The target was phosphopantetheine adenylyltransferase from Shouchella clausii, an enzyme of coenzyme A biosynthesis. Its sequence: MKRAICSGSFDPVTNGHIDLFERAGALFDEIIIAILINNKKKPLFPLAERERLLRESIAHIKNATIDSFDGLLVDYAREKEATAIVRGLRSNADFEYEKNIATMNKELAPQLDTLFLMTDPNYSYVSSSIVKEVASYSQDVSKLVPQPVAHALKEVYRR

The site combined helical surfaces with neighboring loops and strands. The starting design was a two-helix, 64-residue minibinder: MTEAEFEVIYLEEHEDELEDQFEHILERAKKGEISPEQFRVFLALFAQTMKRLQAFIEYYEENQ

The two are predicted to dock like this:
Amino acid sequence: MKRAICSGSFDPVTNGHIDLFERAGALFDEIIIAILINNKKKPLFPLAERERLLRESIAHIKNATIDSFDGLLVDYAREKEATAIVRGLRSNADFEYEKNIATMNKELAPQLDTLFLMTDPNYSYVSSSIVKEVASYSQDVSKLVPQPVAHALKEVYRR
Amino acid sequence: MTEAEFEVIYLEEHEDELEDQFEHILERAKKGEISPEQFRVFLALFAQTMKRLQAFIEYYEENQ
């Protein structure tokens, strides 16, 4: 059984994330899309809403499940008996950041690997924060996020 | 929004995520679950990573 963890806040999930999940799902027997709970940051969407939006956005990925966790990713990955953490890379800054995170994770869990997938160029400028910034100016984000997410963002910034 | 503005926002997300991870490492250290040598490694990596993120942010802000 080869199981991967794709972690993030997913506040909200974006088309860049969906691309990553699809590619990870093709490489592993199972993937867990794991929502990281960050108690120091107030999310735009409550956890239940982030879970709902994920479910509606990943229905086509049959080997994916959704979960949430608080704490260190490596501890969660070990608890779930995952073989790898899968992350996306879009830039040199991402690589340096992700390399250091993976180094920290390897120090704590030497048997766990981090696999990096190069982000599709069409999604190189897509992140949850960028999407929220664009949506807050009432700009159309439908090309950046799944349709349920685009609708949810429109409702949040309705004024 | 310019390409440089997108890069800055994305890099600032990384800063936030790094801070959260380091807080969890501090919690583990308080429980005695990280050796002093491991903690020095984590602290060095945290500081180095934060510096490099901020250097990239400054680069993009100056090249808009």

Binder helix 1 ran from target Y125 and I130, past R90, to L72 and D75, while helix 2 lay along target residues A93 to L108. Every structure was computed, and every judgment of binding came from those models rather than from measurement. Each round mutated the best binder so far, called the template.

Round 1 made H14T in helix 1, where the histidine hydrogen-bonded to target D94 and rested against Y97. The mutation was predicted to be damaging. The variant could not be placed reliably on the target, so no contacts explained the result.

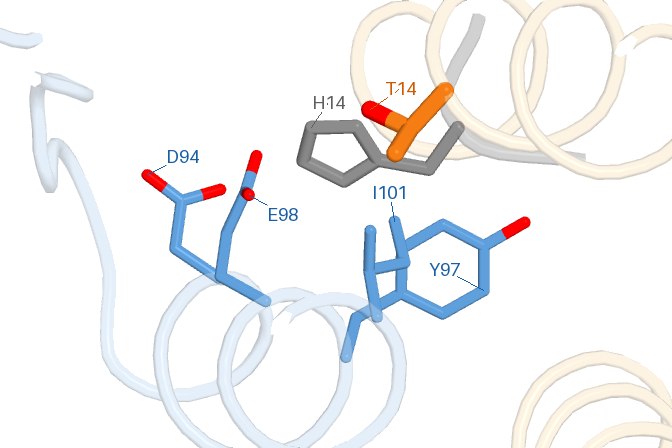
H14T near target D94, Y97, E98 and I101, with the old side chain gray, the new one orange and target residues blue. Each close-up shows one of several predicted models, with close polar atoms joined by dashes; some don't hold up in repeat predictions, and the text doesn't count them.

Round 2 tried R52Q in helix 2, replacing an arginine salt-bridged to target E96. The variant was predicted to bind better and became the template. Glutamine hydrogen-bonded to target N100, suggesting that a shorter, neutral amide suited this spot better than the charge pair.

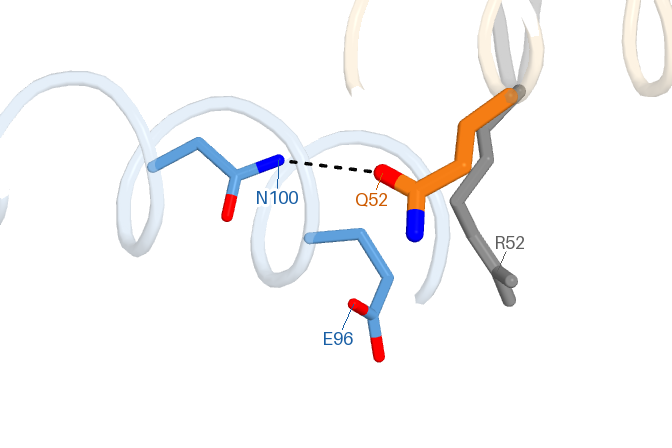
R52Q beside target E96 and N100.

Round 3 paired F42L with Q48M in helix 2. The phenylalanine lay against target M104, E107 and L108, while the glutamine only grazed N100. Superior by the score, the pair was kept. Both positions retained their partners, and binder I25 and V41 gained contacts with target L108 and E107, respectively. A smaller leucine may have let the helices settle closer, although neither mutation was tested alone.

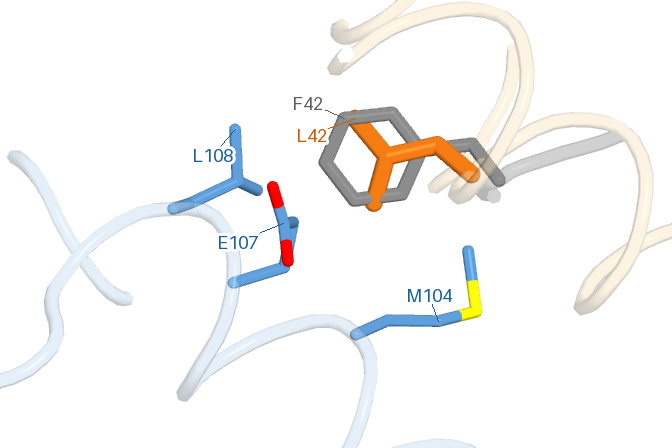
F42L beside target M104, E107 and L108.

In round 4, F6M replaced a helix 1 ring that touched target Y125 and I130. It was predicted to be advantageous and was carried forward. Methionine kept both contacts, and its flexibility perhaps allowed the new packing of binder E7 against target Y125.

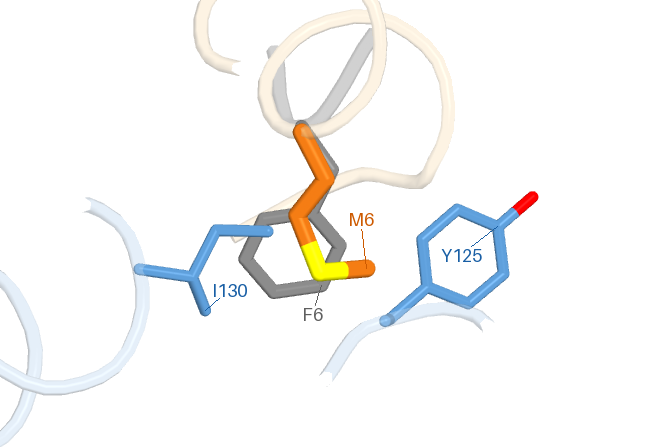
F6M with target Y125 and I130.

Round 5 tested H14F, at the histidine that engaged target D94 and Y97. The mutation was predicted to be tolerated, without gain, and the template stayed. Phenylalanine met target Y97, E98 and I101, but the added packing probably just offset lost hydrogen bonds, including the one to D94.

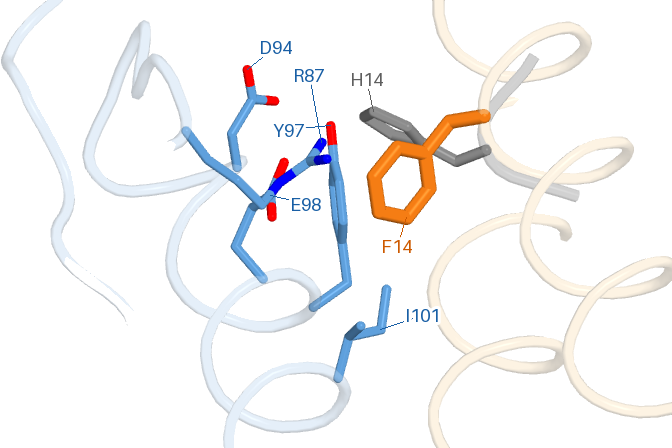
H14F among target R87, D94, Y97, E98 and I101.

Round 6 combined H24R in helix 1 with the reversion L42F. The histidine touched target G71 and L72, and the leucine touched M104, E107 and L108. Level by the score, the pair was set aside. Arginine formed a salt bridge with target D70 and hydrogen bonds to the backbone of I37 and G71. Losses elsewhere may have cancelled these gains, as binder E17 lost its salt bridge to target R87, and binder Q21 its hold on target G71 and L72.

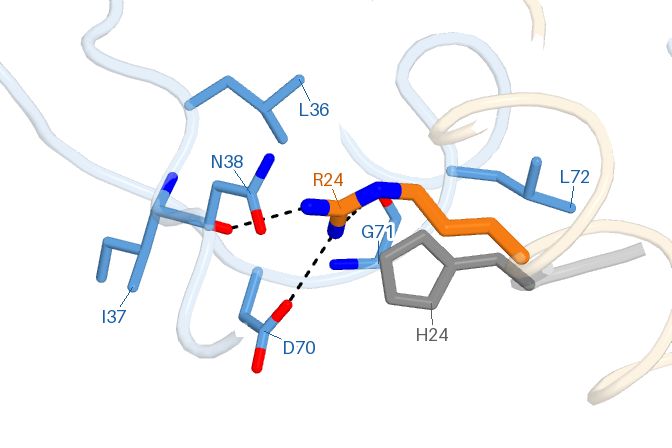
H24R near target L36, I37, D70, G71 and L72.

Round 7 introduced F56L in helix 2, where the ring contacted target A93. Predicted to bind better, this variant became the template. Leucine reached both A93 and Y97, and binder L11 also met target Y97. The smaller side chain apparently fitted more easily beside that tyrosine.

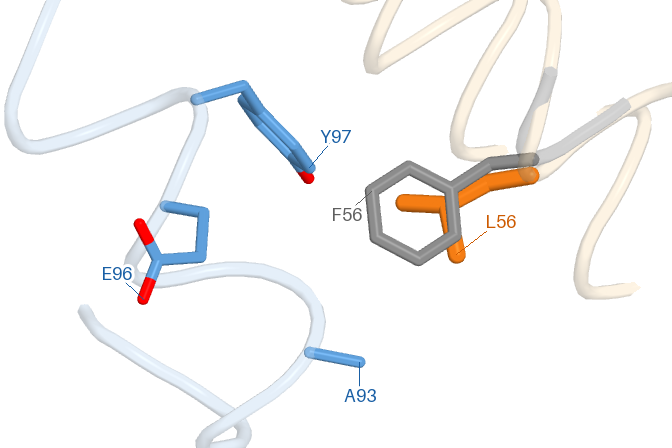
F56L with target A93, E96 and Y97.

In round 8, Y10Q removed a helix 1 ring lying against target R90 and S127. Predicted binding was essentially unchanged, and the tyrosine stayed. Glutamine touched target R90 and I130. New hydrogen bonds from binder H14 and E17 possibly balanced the lost salt bridge between binder E7 and target R90.

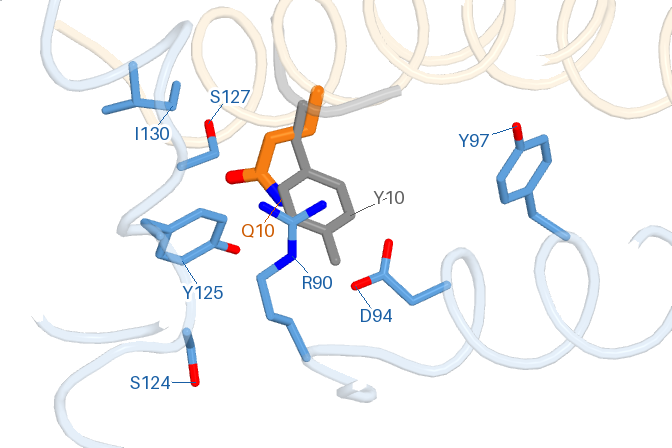
Y10Q near target R90, S127 and I130.

Round 9 made E3L and M6Y in helix 1 and T49M in helix 2. The glutamate touched target Y125, the methionine Y125 and I130, and the threonine Y97 and I101. The variant was predicted to bind far worse and was discarded. Binder positions 3, 6 and 7 all lost target Y125, while the new methionine added target N100 to its neighbors. Releasing Y125 was a plausible cause, but crowding at position 49 could not be excluded.

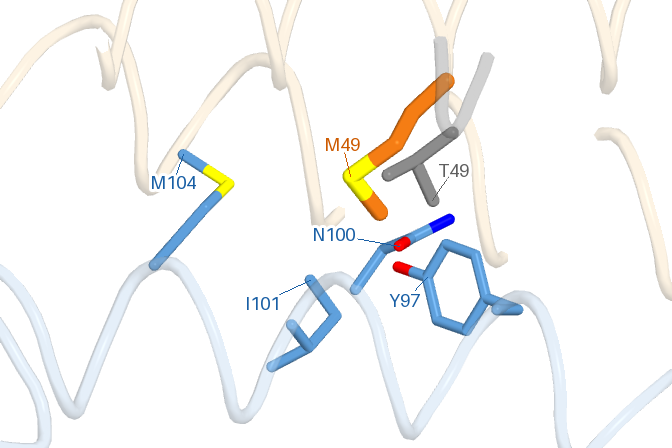
T49M among target Y97, N100, I101 and M104.

Round 10 brought together E3R, R28K and T49A. The glutamate rested on target Y125 and the threonine on Y97 and I101, while the helix 1 arginine paired with target D75 close to the positively charged R78. The combination was superior by the score and became the template. Binder R3 hydrogen-bonded to target Y125. Lysine kept the D75 salt bridge and added packing on target L72, without the close approach to R78. Alanine made little contact, but may have left room for binder M48 to meet target N100 and binder Q52 to bond to the target backbone at Y97. The credit could not be divided among the three.

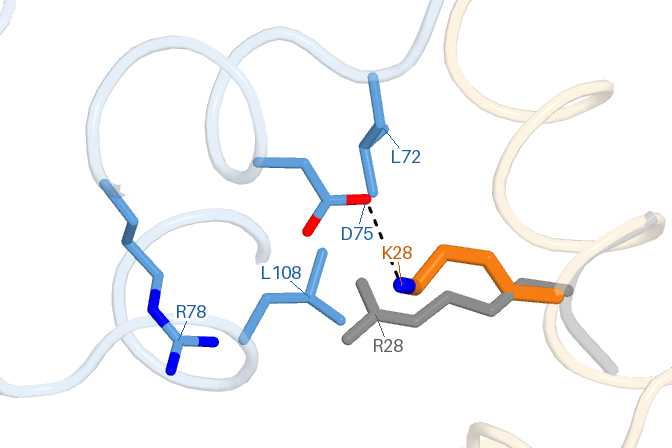
R28K near target L72, D75, R78 and L108.

Round 11 made E5Q, Y10F and L11Y in helix 1. The glutamate had no lasting partner, the tyrosine touched target R90, and the leucine touched Y97. The set was predicted to be tolerated but was not adopted. Phenylalanine kept R90, and the new tyrosine hydrogen-bonded to target R90 and D94. Perhaps offsetting this, binder E13 lost some contact with target S129, and binder L56 left target A93.

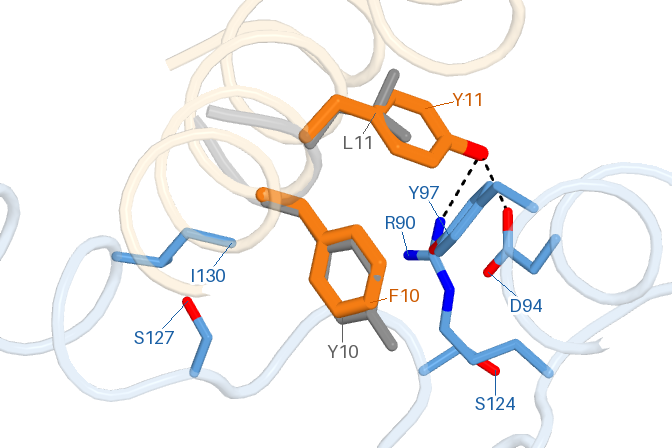
Y10F and L11Y near target R90, D94 and Y97.

Round 12 isolated L11Y, replacing the leucine against target Y97. The score hardly moved, and the template stood. The hydrogen bonds to target R90 and D94 reappeared, as did losses at S129 and A93, suggesting that this tyrosine traded one set of contacts for another.

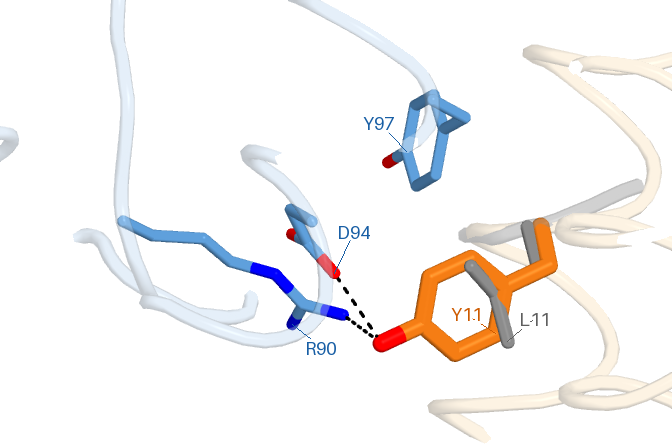
L11Y with target R90, D94 and Y97.

Round 13 paired Y10F and L11Y, at residues touching target R90 and Y97, respectively. The variant was neither superior nor inferior by the score and was not kept. Much the same trade recurred, and binder D16 also lost packing on target K41. The hydroxyl of binder Y10 thus seemed dispensable.

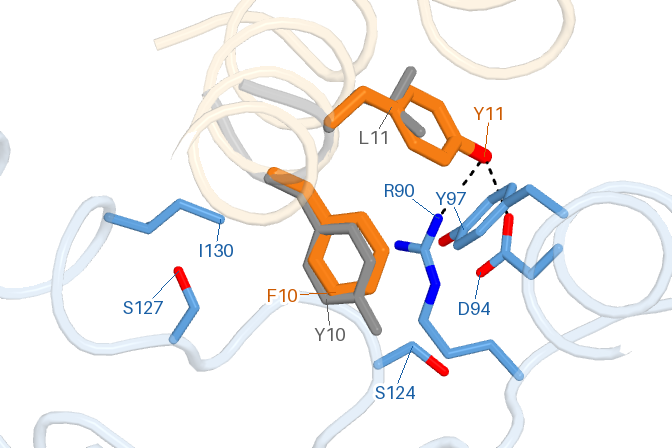
Y10F and L11Y among target R90, D94, Y97 and S127.

Round 14 joined Y10F to Q21M in helix 1. The tyrosine touched target R90, while the glutamine lay against L72 and hydrogen-bonded to the backbone of G71 and L73. Inferior by the score, the pair was dropped. Phenylalanine added contacts with target Y125, S127 and I130, whereas methionine left the loop for target I101 and M104. Since Y10F had been tolerated in other combinations, the lost backbone bonds were the likelier cause.

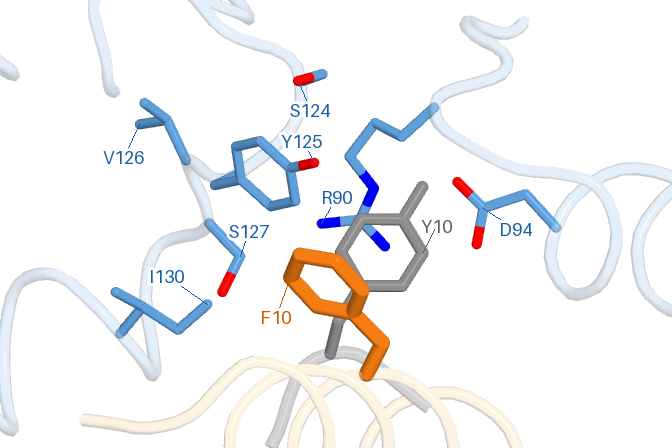
Y10F near target R90, Y125, S127 and I130.

Round 15 tested Q21F alone, replacing the same amide bonded to target G71 and L73. It was predicted to be severely damaging and was rejected. The ring touched target L72, I101, M104 and L108, and binder E7 lost its salt bridge to target R90. Broader hydrophobic contact apparently could not replace hydrogen bonds to the loop backbone.

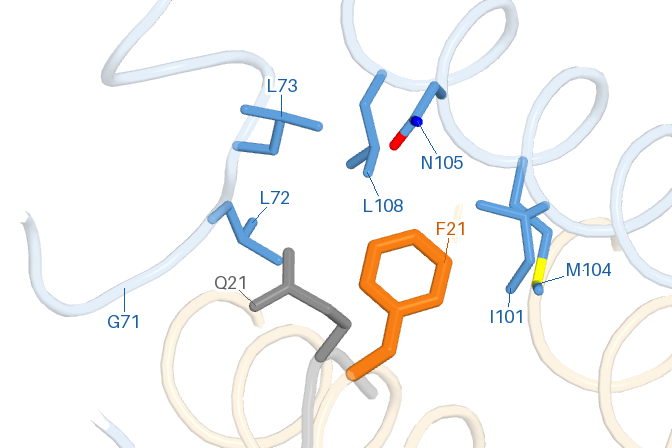
Q21F among target G71, L72, L73, I101, M104 and L108.

Round 16 tried H14E, at a histidine that now only brushed target R87, Y97 and E98. Predicted binding was about the same, and the template was retained. Glutamate rested on target Y97 and formed a salt bridge with R87, but repulsion from nearby E98 probably cancelled the benefit.

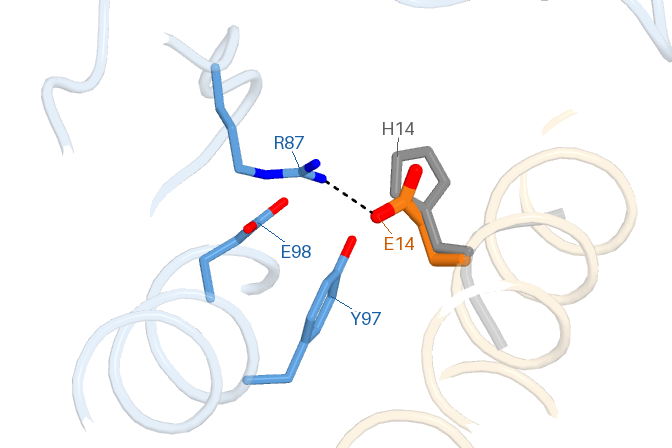
H14E beside target R87, Y97 and E98.

The best design was the template from round 10, carrying E3R, F6M, R28K, F42L, Q48M, T49A, R52Q and F56L. It had a confidently modelled interface and was predicted to bind far better than the start. Its sequence: MTRAEMEVIYLEEHEDELEDQFEHILEKAKKGEISPEQFRVLLALFAMAMKQLQALIEYYEENQ

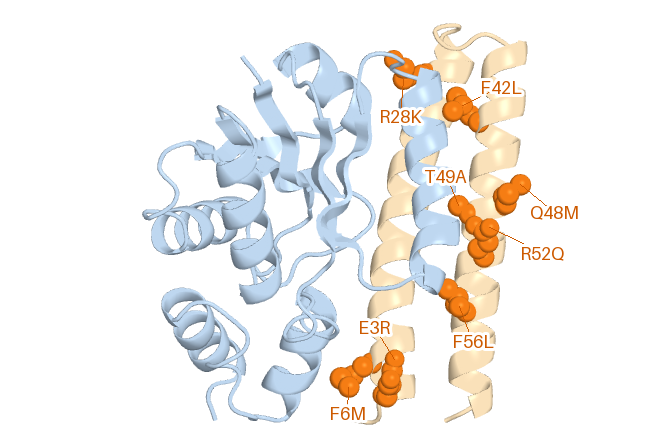
The final complex, with the target pale blue, the binder pale orange and side chains that differ from the start as orange spheres.

On binder helix 1, the predictions favored glutamine at position 21, bonded to the target backbone at G71 and L73. They also favored holding target Y125 with binder R3, M6 and E7. Salt bridges in the best design included binder E7, E17 and K28 with target R90, R87 and D75, respectively. On helix 2, the preferred residues were a neutral amide at 52 facing target N100 and leucine at 56 beside A93 and Y97. Leucine at 42, methionine at 48 and alanine at 49 were favored only in combinations, as were binder R3 and K28.

Binder positions 10, 11 and 14 accepted other side chains without gain, apparently because new contacts came with costs. The predictions disfavored threonine at 14, hydrophobic replacements at 21, and the combination that released target Y125 while enlarging binder residue 49.